Student: The target is a DNA-directed RNA polymerase subunit from rosids: MFLKAQFTWNVAIPAETLSVEEQALQKAIFIRLLHDFATKKATKDHGYFRAVTTLDKIGKGKVMRNTGELLFPVDFNAITFKVFKGEIIEGIVNKVLKLEVVLKCGPFENVFLSSQKMQDYKYIAGENLFFLSNKSSKIEKDEVVRCVVLGTKWAEADREFSMLVSMDGDRLGLVA

The starting minibinder is: DDDDDDDILKALKANRAIYVEVIKEMIRYLRYYGEYNGDPKKYRELKLDIIDLIKELINSPFFEIIKFVIDVIVDDDD

Here is the predicted structure of the unmutated complex.
């Protein structure tokens, strides 16, 4: 689900940037904040960072003792995206494997649908890889599948989530 | 000096494109979330919350500042 969150981040600005006009300094802090926001990607508590919405405050800059850069505390609001157990999502099939399907759901690229959670579907190997149902429905690359979230896992080293999902249940599965 | 302006413009255009893509994601999410994740009352409340988030993003100072700076740079080239 999409979430609104408030942040206070320290934004580092090169000292030579202070020789410019105040409006240019504010733009530099702003652009650096957007870069830092994109680079951080995600956190365990907020999920994936999607967009900065409002800038509440730029605090007083402080000199970093070991680099000479200026560190500005910036208060801002942003939209994040995080999923929770029991939530219904729609994923796009990215990869079909013998024992599972890998989906994408917005910024989540590690969405795993086990074949054990695909009632009445069987893996078909060939030139194209897909799962085939008893009713001749196909789950293949680029199809949309409605799933329930069984759980998520945070990988600190990669700053990303993985998600386990199921299509077993009412109103779940292939979306036309 | 022209190189600096080109780099700033590229950064602003890239950030504008991200905002547009996030709005598209939220619209797709709005389309399916309410039908499948809640009872009718919870769906209506969550739909209004998501619409308010989309409005906040569109009316964001970051979105308007990026648009304004791009428009000024383009007009000065004329």
């Amino acid at each position: 689900m999409f979430l609104k969150a408030q942040f206070t981040w320290n934004v580092a600005i090169p000292a030579e940037t202070l020789s410019v006009e105040e409006q240019a300094l504010q733009k530099a802090i702003f652009i650096r904040l957007l870069h830092d926001f994109a680079t951080k990607k995600a956190t365990k508590d907020h999920g994936y960072f999607r967009a900065v919405t409002t800038l509440d405050k730029i605090g007083k800059g402080k000199v970093m003792r070991n680099t000479g850069e200026l560190l500005f505390p910036v208060d801002f609001n942003a939209i994040t995206f995080k999923v929770f157990k029991g939530e219904i999502i729609e994923g796009i099939v990215n990869k079909v494997l013998k024992l599972e399907v890998v989906l994408k759901c917005g910024p989540f690229e590690n969405v795993f649908l086990s074949s054990q959670k695909m009632q009445d579907y069987k893996y078909i190997a060939g030139e194209n890889l897909f799962f085939l149902s008893n009713k001749s429905s196909k789950i293949e690359k680029d199809e949309v599948v409605r799933c329930v979230v069984l759980g998520t896992k945070w990988a600190e080293a990669d700053r990303e989530f993985s998600m386990l999902v199921s299509m077993d249940g009412d109103r779940l599965g292939l979306v036309a | 000096d022209d190189d600096d302006d080109d780099d700033i413009l590229k950064a602003l255009k890239a950030n504008r494109a991200i905002y547009v893509e996030v709005i598209k994601e939220m619209i797709r999410y709005l389309r399916y979330y309410g039908e499948y994740n809640g009872d009718p009352k919870k769906y209506r409340e969550l739909k209004l919350d998501i619409i308010d988030l989309i409005k906040e993003l569109i009316n964001s100072p970051f979105f308007e500042i990026i648009k304004f700076v791009i428009d000024v740079i383009v007009d000065d080239d004329d």

Where do they meet?

Tutor: Binder helix 1 runs from the target's helical Ile31 and Leu34 across strands carrying Arg50, Phe2 and Ile88. Helix 2 lies by target Lys4, and helix 3 by target Phe30. All structures and outcomes here are computed, not measured.

Student: What happens with Asn15 to Lys and Leu57 to Ser in the binder?

Tutor: The pair is predicted to be tolerated, and the start remains the working design. Lys15 rests on target Leu34 as Asn did, and Leu57 only grazes the target, so there seems little to lose.

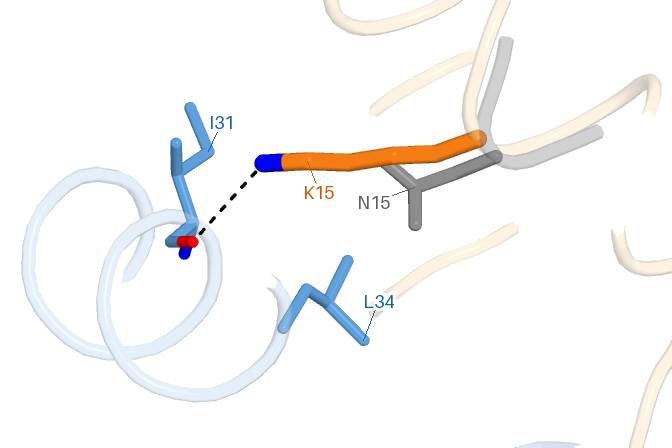
Asn15 to Lys near Ile31 and Leu34, with the old side chain gray, the new one orange and target residues blue. In every panel, a dashed line is a polar contact in that particular model; a bond that most other predictions lack is treated as absent in the text.

Student: And Glu25 to Tyr, Tyr33 to Phe, Glu56 to Asp and Ile65 to Lys?

Tutor: This variant scores below the working design and cannot be placed reliably. It alters salt bridges from Glu25 and Glu56 to target Arg50 and Lys4, plus Ile65's packing on target Phe30, so blame is unclear.

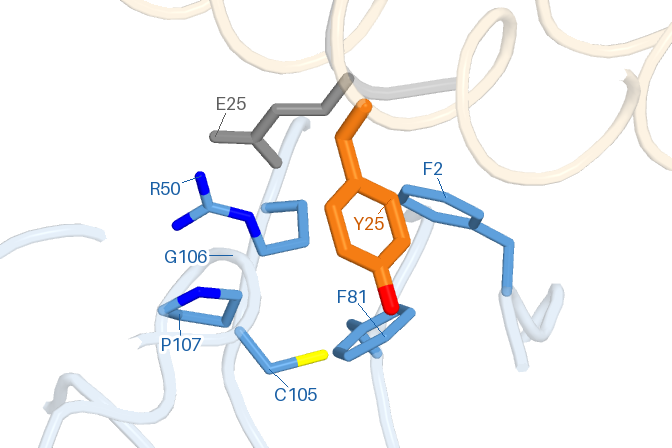
Glu25 to Tyr, overlaid on the earlier pose, near target Phe2, Arg50 and Phe81.

Student: Tyr19 to Phe with Tyr29 to Asp?

Tutor: They are predicted to impair binding, leaving the pose uncertain. Phe lacks the hydroxyl that likely bonds to target Val52's backbone. Asp removes a ring from target Met1, Phe2 and Phe81, and could repel target Glu87, Tyr29's hydrogen-bond partner.

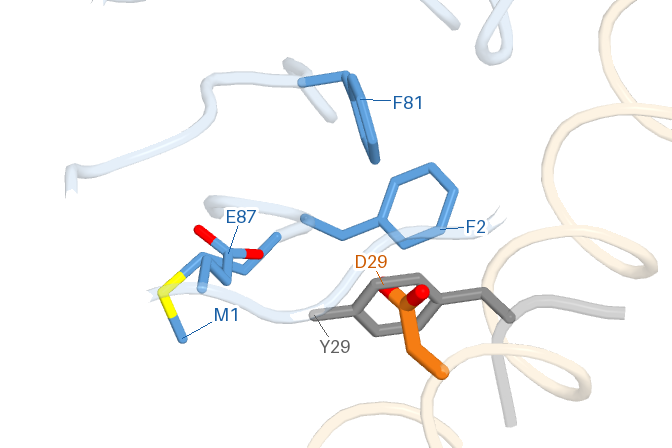
Tyr29 to Asp near target Met1, Phe2, Phe81 and Glu87.

Student: Tyr32 to Thr with Glu64 to Lys?

Tutor: This scores higher and becomes the working design. Tyr32 lay against target Ile89 and Glu90; the smaller Thr hydrogen-bonds to Glu90. The binder shifts, bringing its Ala11 onto target Ile31 and its Tyr36 onto target Leu172. Position 64 makes no lasting contact either way, though its charge could matter.

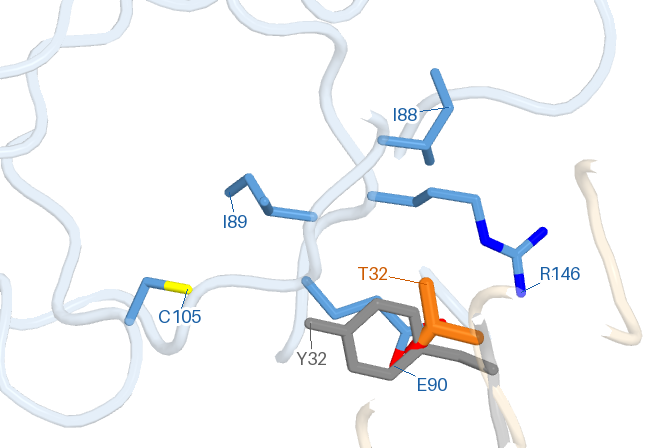
Tyr32 to Thr near target Ile89 and Glu90.

Student: What about Tyr29 to Phe and Phe62 to His?

Tutor: They are predicted to be severely damaging, and no dependable pose emerges. Phe29 cannot hydrogen-bond to target Glu87, while His62 brings polarity to a spot against target Phe30, Val52 and Leu55. Either could be responsible.

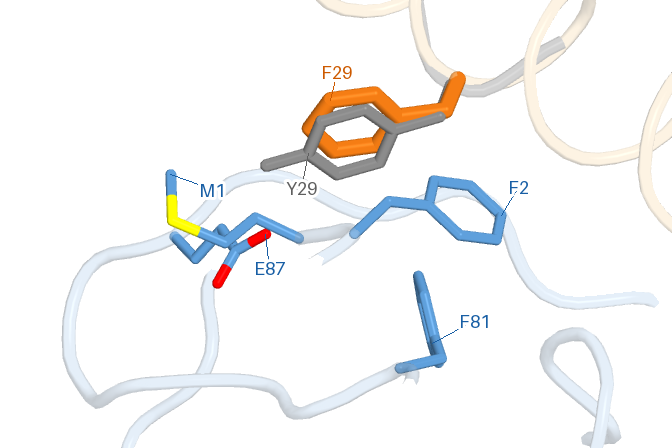
Tyr29 to Phe near target Phe2, Phe81 and Glu87.

Student: Glu25 to Asp, Tyr36 to Glu and Ile50 to Arg?

Tutor: The variant scores far lower, with its placement unresolved. Asp shortens the reach toward target Arg50, Glu removes a ring from target Ile88, Arg146, Arg171 and Leu172, and Arg puts charge near target Phe2.

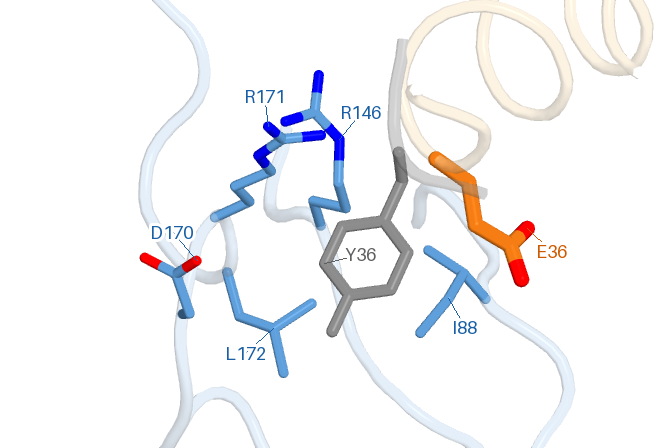
Tyr36 to Glu near target Ile88, Arg146, Arg171 and Leu172.

Student: Ile18 to Gln, Tyr33 to Gln, Glu35 to Ala and Phe62 to Met?

Tutor: Together they are predicted to improve binding, and all are kept. Where the old residues made little or no contact, Gln18 and Gln33 hydrogen-bond to the target backbone at Arg50 and Ile88. Ala35 gives up a salt bridge to target Arg146 but escapes the like charge of target Glu90. Flexible Met62 preserves hydrophobic packing on target Phe30, Val52 and Leu55.

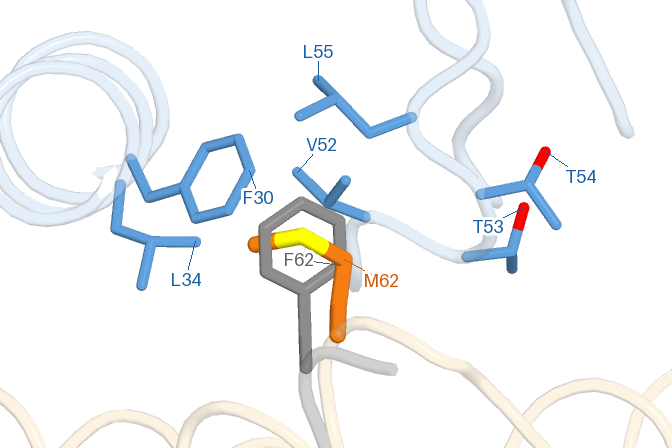
Phe62 to Met near target Phe30, Leu34, Val52 and Leu55.

Student: Ala11 to Leu, Arg28 to Gln and Leu53 to Lys?

Tutor: The set is predicted to be advantageous and joins the working design. Leu11 reaches target Ile31 and His35, and Gln28 hydrogen-bonds to target Glu90, where neither predecessor held a contact. Leu53 packed against target Ile79; the longer Lys also lies along Phe2, Leu3 and Lys4. Any of these could contribute.

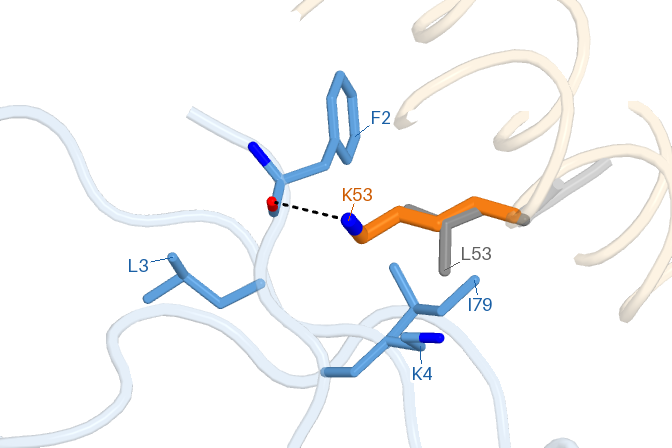
Leu53 to Lys near target Phe2, Leu3, Lys4 and Ile79.

Student: Leu11 to Ile with Glu25 to Gln?

Tutor: The variant scores about the same and is not kept. Ile11 only brushes target Ile31. Gln25 trades the salt bridge for a hydrogen bond to target Arg50 and packs against target Phe2, so that charge seems dispensable.

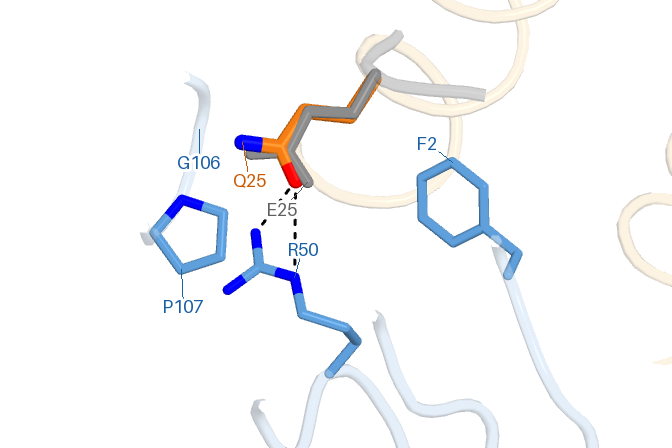
Glu25 to Gln near target Phe2 and Arg50.

Student: Glu25 to Phe with Thr32 to Ala?

Tutor: These are predicted to be tolerated, leaving the working design as it is. Phe25 settles against target Phe2, Phe81, Cys105 and Gly106. That packing may offset losing the salt bridge and the hydrogen bonds from Thr32 and Gln28 to target Glu90.

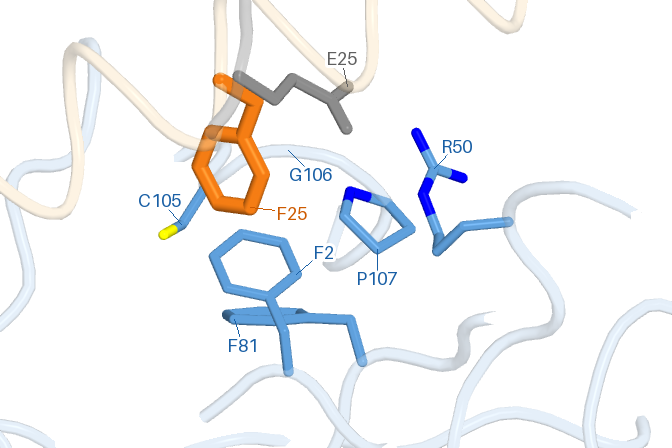
Glu25 to Phe near target Phe2, Phe81, Cys105 and Gly106.

Student: Met26 to Ala with Asp49 to Asn?

Tutor: This scores far below the working design. Met26 spans target Phe2 and Ile79, but Ala reaches only Phe2, and the binder shifts. Asp49 hardly touched the target, so lost hydrophobic bulk is the likelier cause.

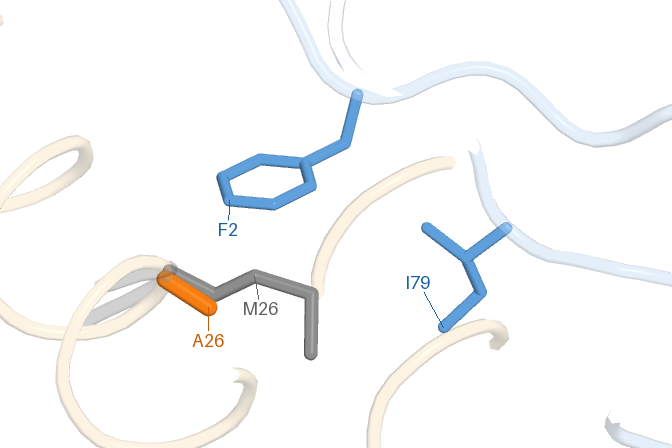
Met26 to Ala near target Phe2 and Ile79.

Student: Glu25 to Gln with Thr32 to Lys?

Tutor: The pair is predicted to impair binding severely, with no trustworthy pose. Gln25 was tolerated earlier, which points toward Lys32. Though it might pair with target Glu90, its long, charged chain may fit poorly near target Ile89 and Arg146.

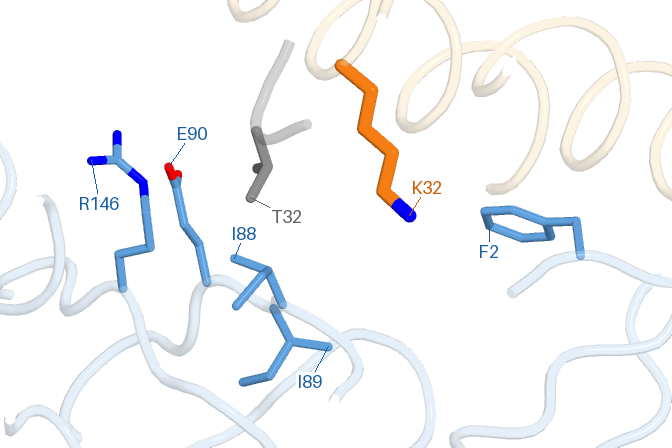
Thr32 to Lys, overlaid on the earlier pose, near target Ile89, Glu90 and Arg146.

Student: Ile8 to Thr with Ser60 to Ala?

Tutor: The variant scores much lower. Thr8 loses the packing on target Ile31, and Ala60 has no hydroxyl for target Thr53's backbone. Binder Lys53 also loses contacts, suggesting wider loosening.

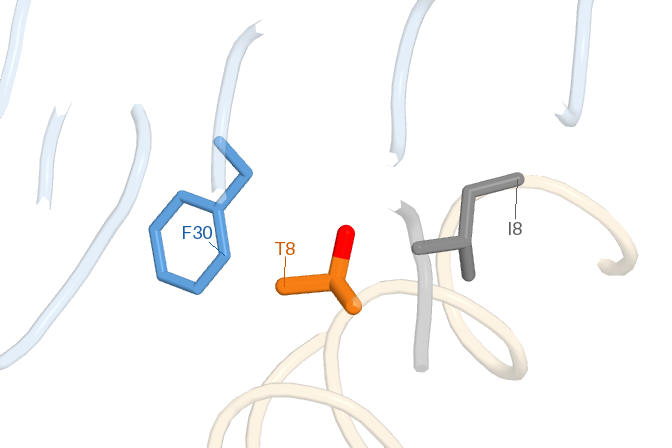
Ile8 to Thr near target Phe30, with the old binder overlaid on the new pose.

Student: Tyr29 to Phe, Asn37 to Lys, Ser60 to Thr and Ile66 to Tyr?

Tutor: They are predicted to be very damaging, and the pose is undetermined. The hydroxyl facing target Glu87 goes again, Lys37 adds positive charge near target Arg171, and Thr60 and Tyr66 add bulk by target Thr53 and Phe30. No culprit is isolated.

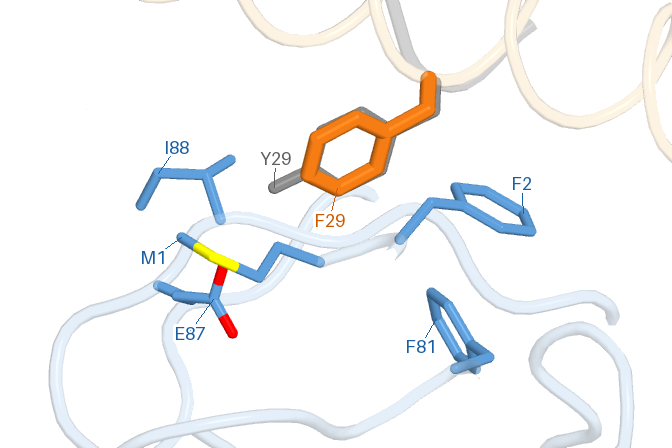
Tyr29 to Phe near target Met1, Phe2, Phe81 and Glu87.

Student: Ile50 to Asp with Leu57 to Phe?

Tutor: This falls far below the working design. Ile50 packed against target Phe2, and Leu57 against target Ala51 and Ile79; neither replacement holds a contact. Charge at 50 or bulk at 57 may unseat helix 2.

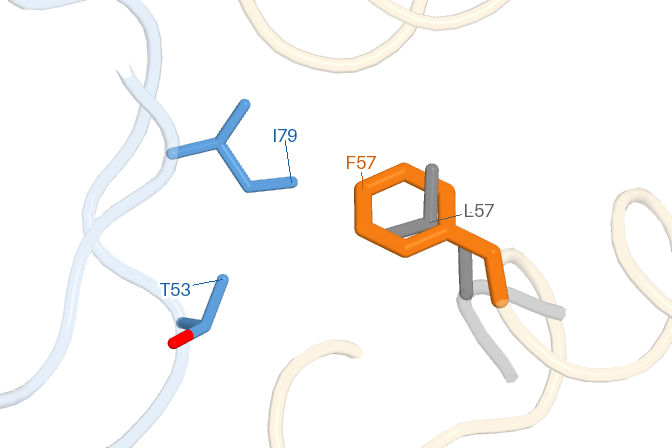
Leu57 to Phe near target Thr53 and Ile79, with the old binder overlaid on the new pose.

Student: Leu12 to Pro with Glu25 to Leu?

Tutor: A large loss of binding is predicted. Leu25 exchanges the salt bridge for packing on target Phe2 and Gly106, somewhat like the tolerated Phe. Proline is more suspect, since it disrupts helices: the pose shifts, and binder Ile8 leaves target Ile31.

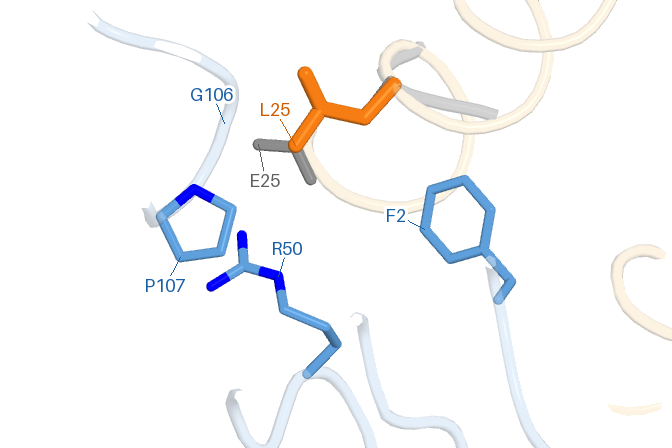
Glu25 to Leu near target Phe2, Arg50 and Gly106.

Student: Gln18 to Trp, Glu25 to Ser, Ala35 to Asp and Leu57 to Phe?

Tutor: The variant scores far lower. Trp18 keeps the backbone bond to target Arg50, but Ser25 scarcely reaches that residue. Asp35 pairs with target Arg146 while facing Glu90's like charge, and Phe57 trades target Ile79 for Thr53. These contacts don't fully explain so large a drop.

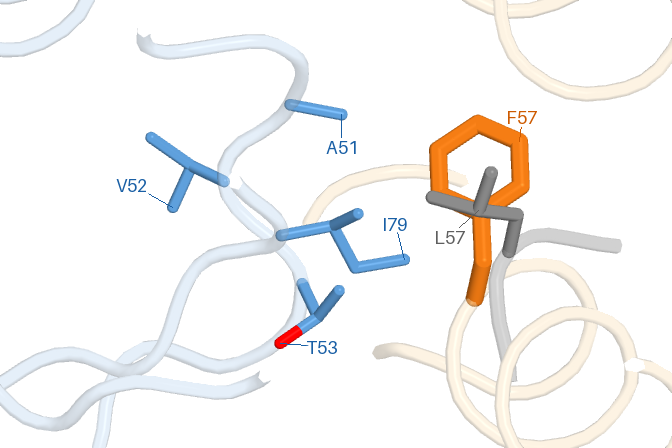
Leu57 to Phe near target Ala51, Thr53 and Ile79.

Student: Ile65 to Gln with Val72 to Glu?

Tutor: They are predicted to improve binding and are kept. Gln65 rests on target Phe30 as Ile did. Val72 had no steady partner, whereas Glu72 forms a salt bridge with target Lys27, which binder Val69 now also touches. This anchoring plausibly explains the gain.

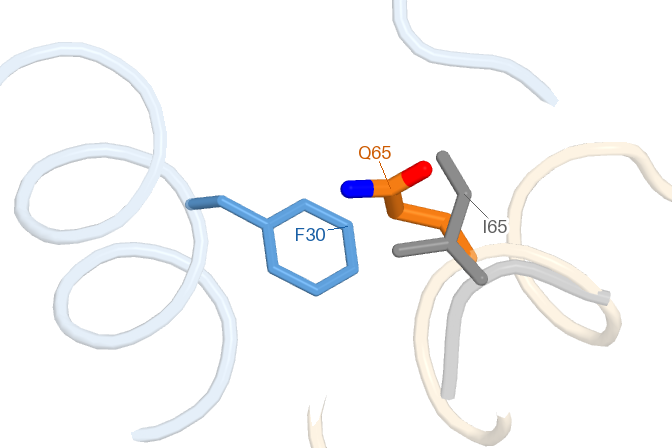
Ile65 to Gln near target Phe30.

Student: Which design is best overall?

Tutor: That last variant, which scores far above the start: DDDDDDDILKLLKANRAQYVEVIKEMIQYLRTQGAYNGDPKKYRELKLDIIDKIKELINSPMFKQIKFVIDEIVDDDD

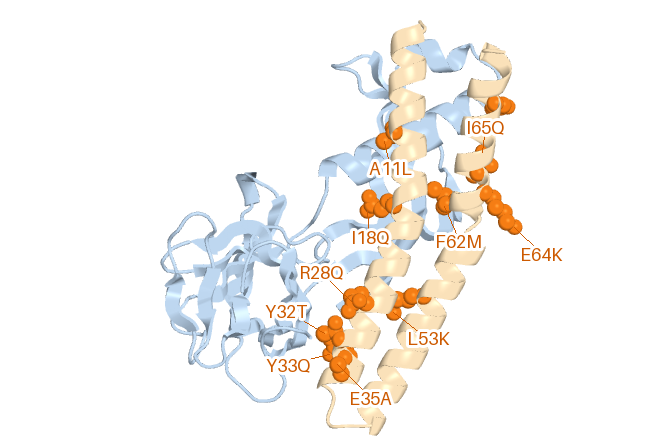
The final complex, target pale blue and binder pale orange, with side chains that differ from the start as orange spheres.

Student: What does this target want from a binder?

Tutor: The predictions favor hydrophobic packing bordered by polar contacts, though grouped replacements leave individual roles inferred. Binder Met26, Ile50 and Leu57 cover target Phe2 and Ile79, helped by the long chain of Lys53. Met62 and Ile66 cover target Phe30, while Ile8 and Leu11 meet the same target helix. Binder tyrosines at 19, 29 and 36 supply broad packing, with hydrogen bonds at the first two.

Around these, they favor binder Gln18, Gln33 and Ser60 bonding to target backbone, Gln28 and Thr32 facing target Glu90, and Glu56 and Glu72 pairing with target lysines. Binder position 25 accepts Glu, Gln or Phe. They disfavor shrinking Met26, replacing Tyr29, Lys at 32, charge at 50, Phe at 57 and proline within helix 1.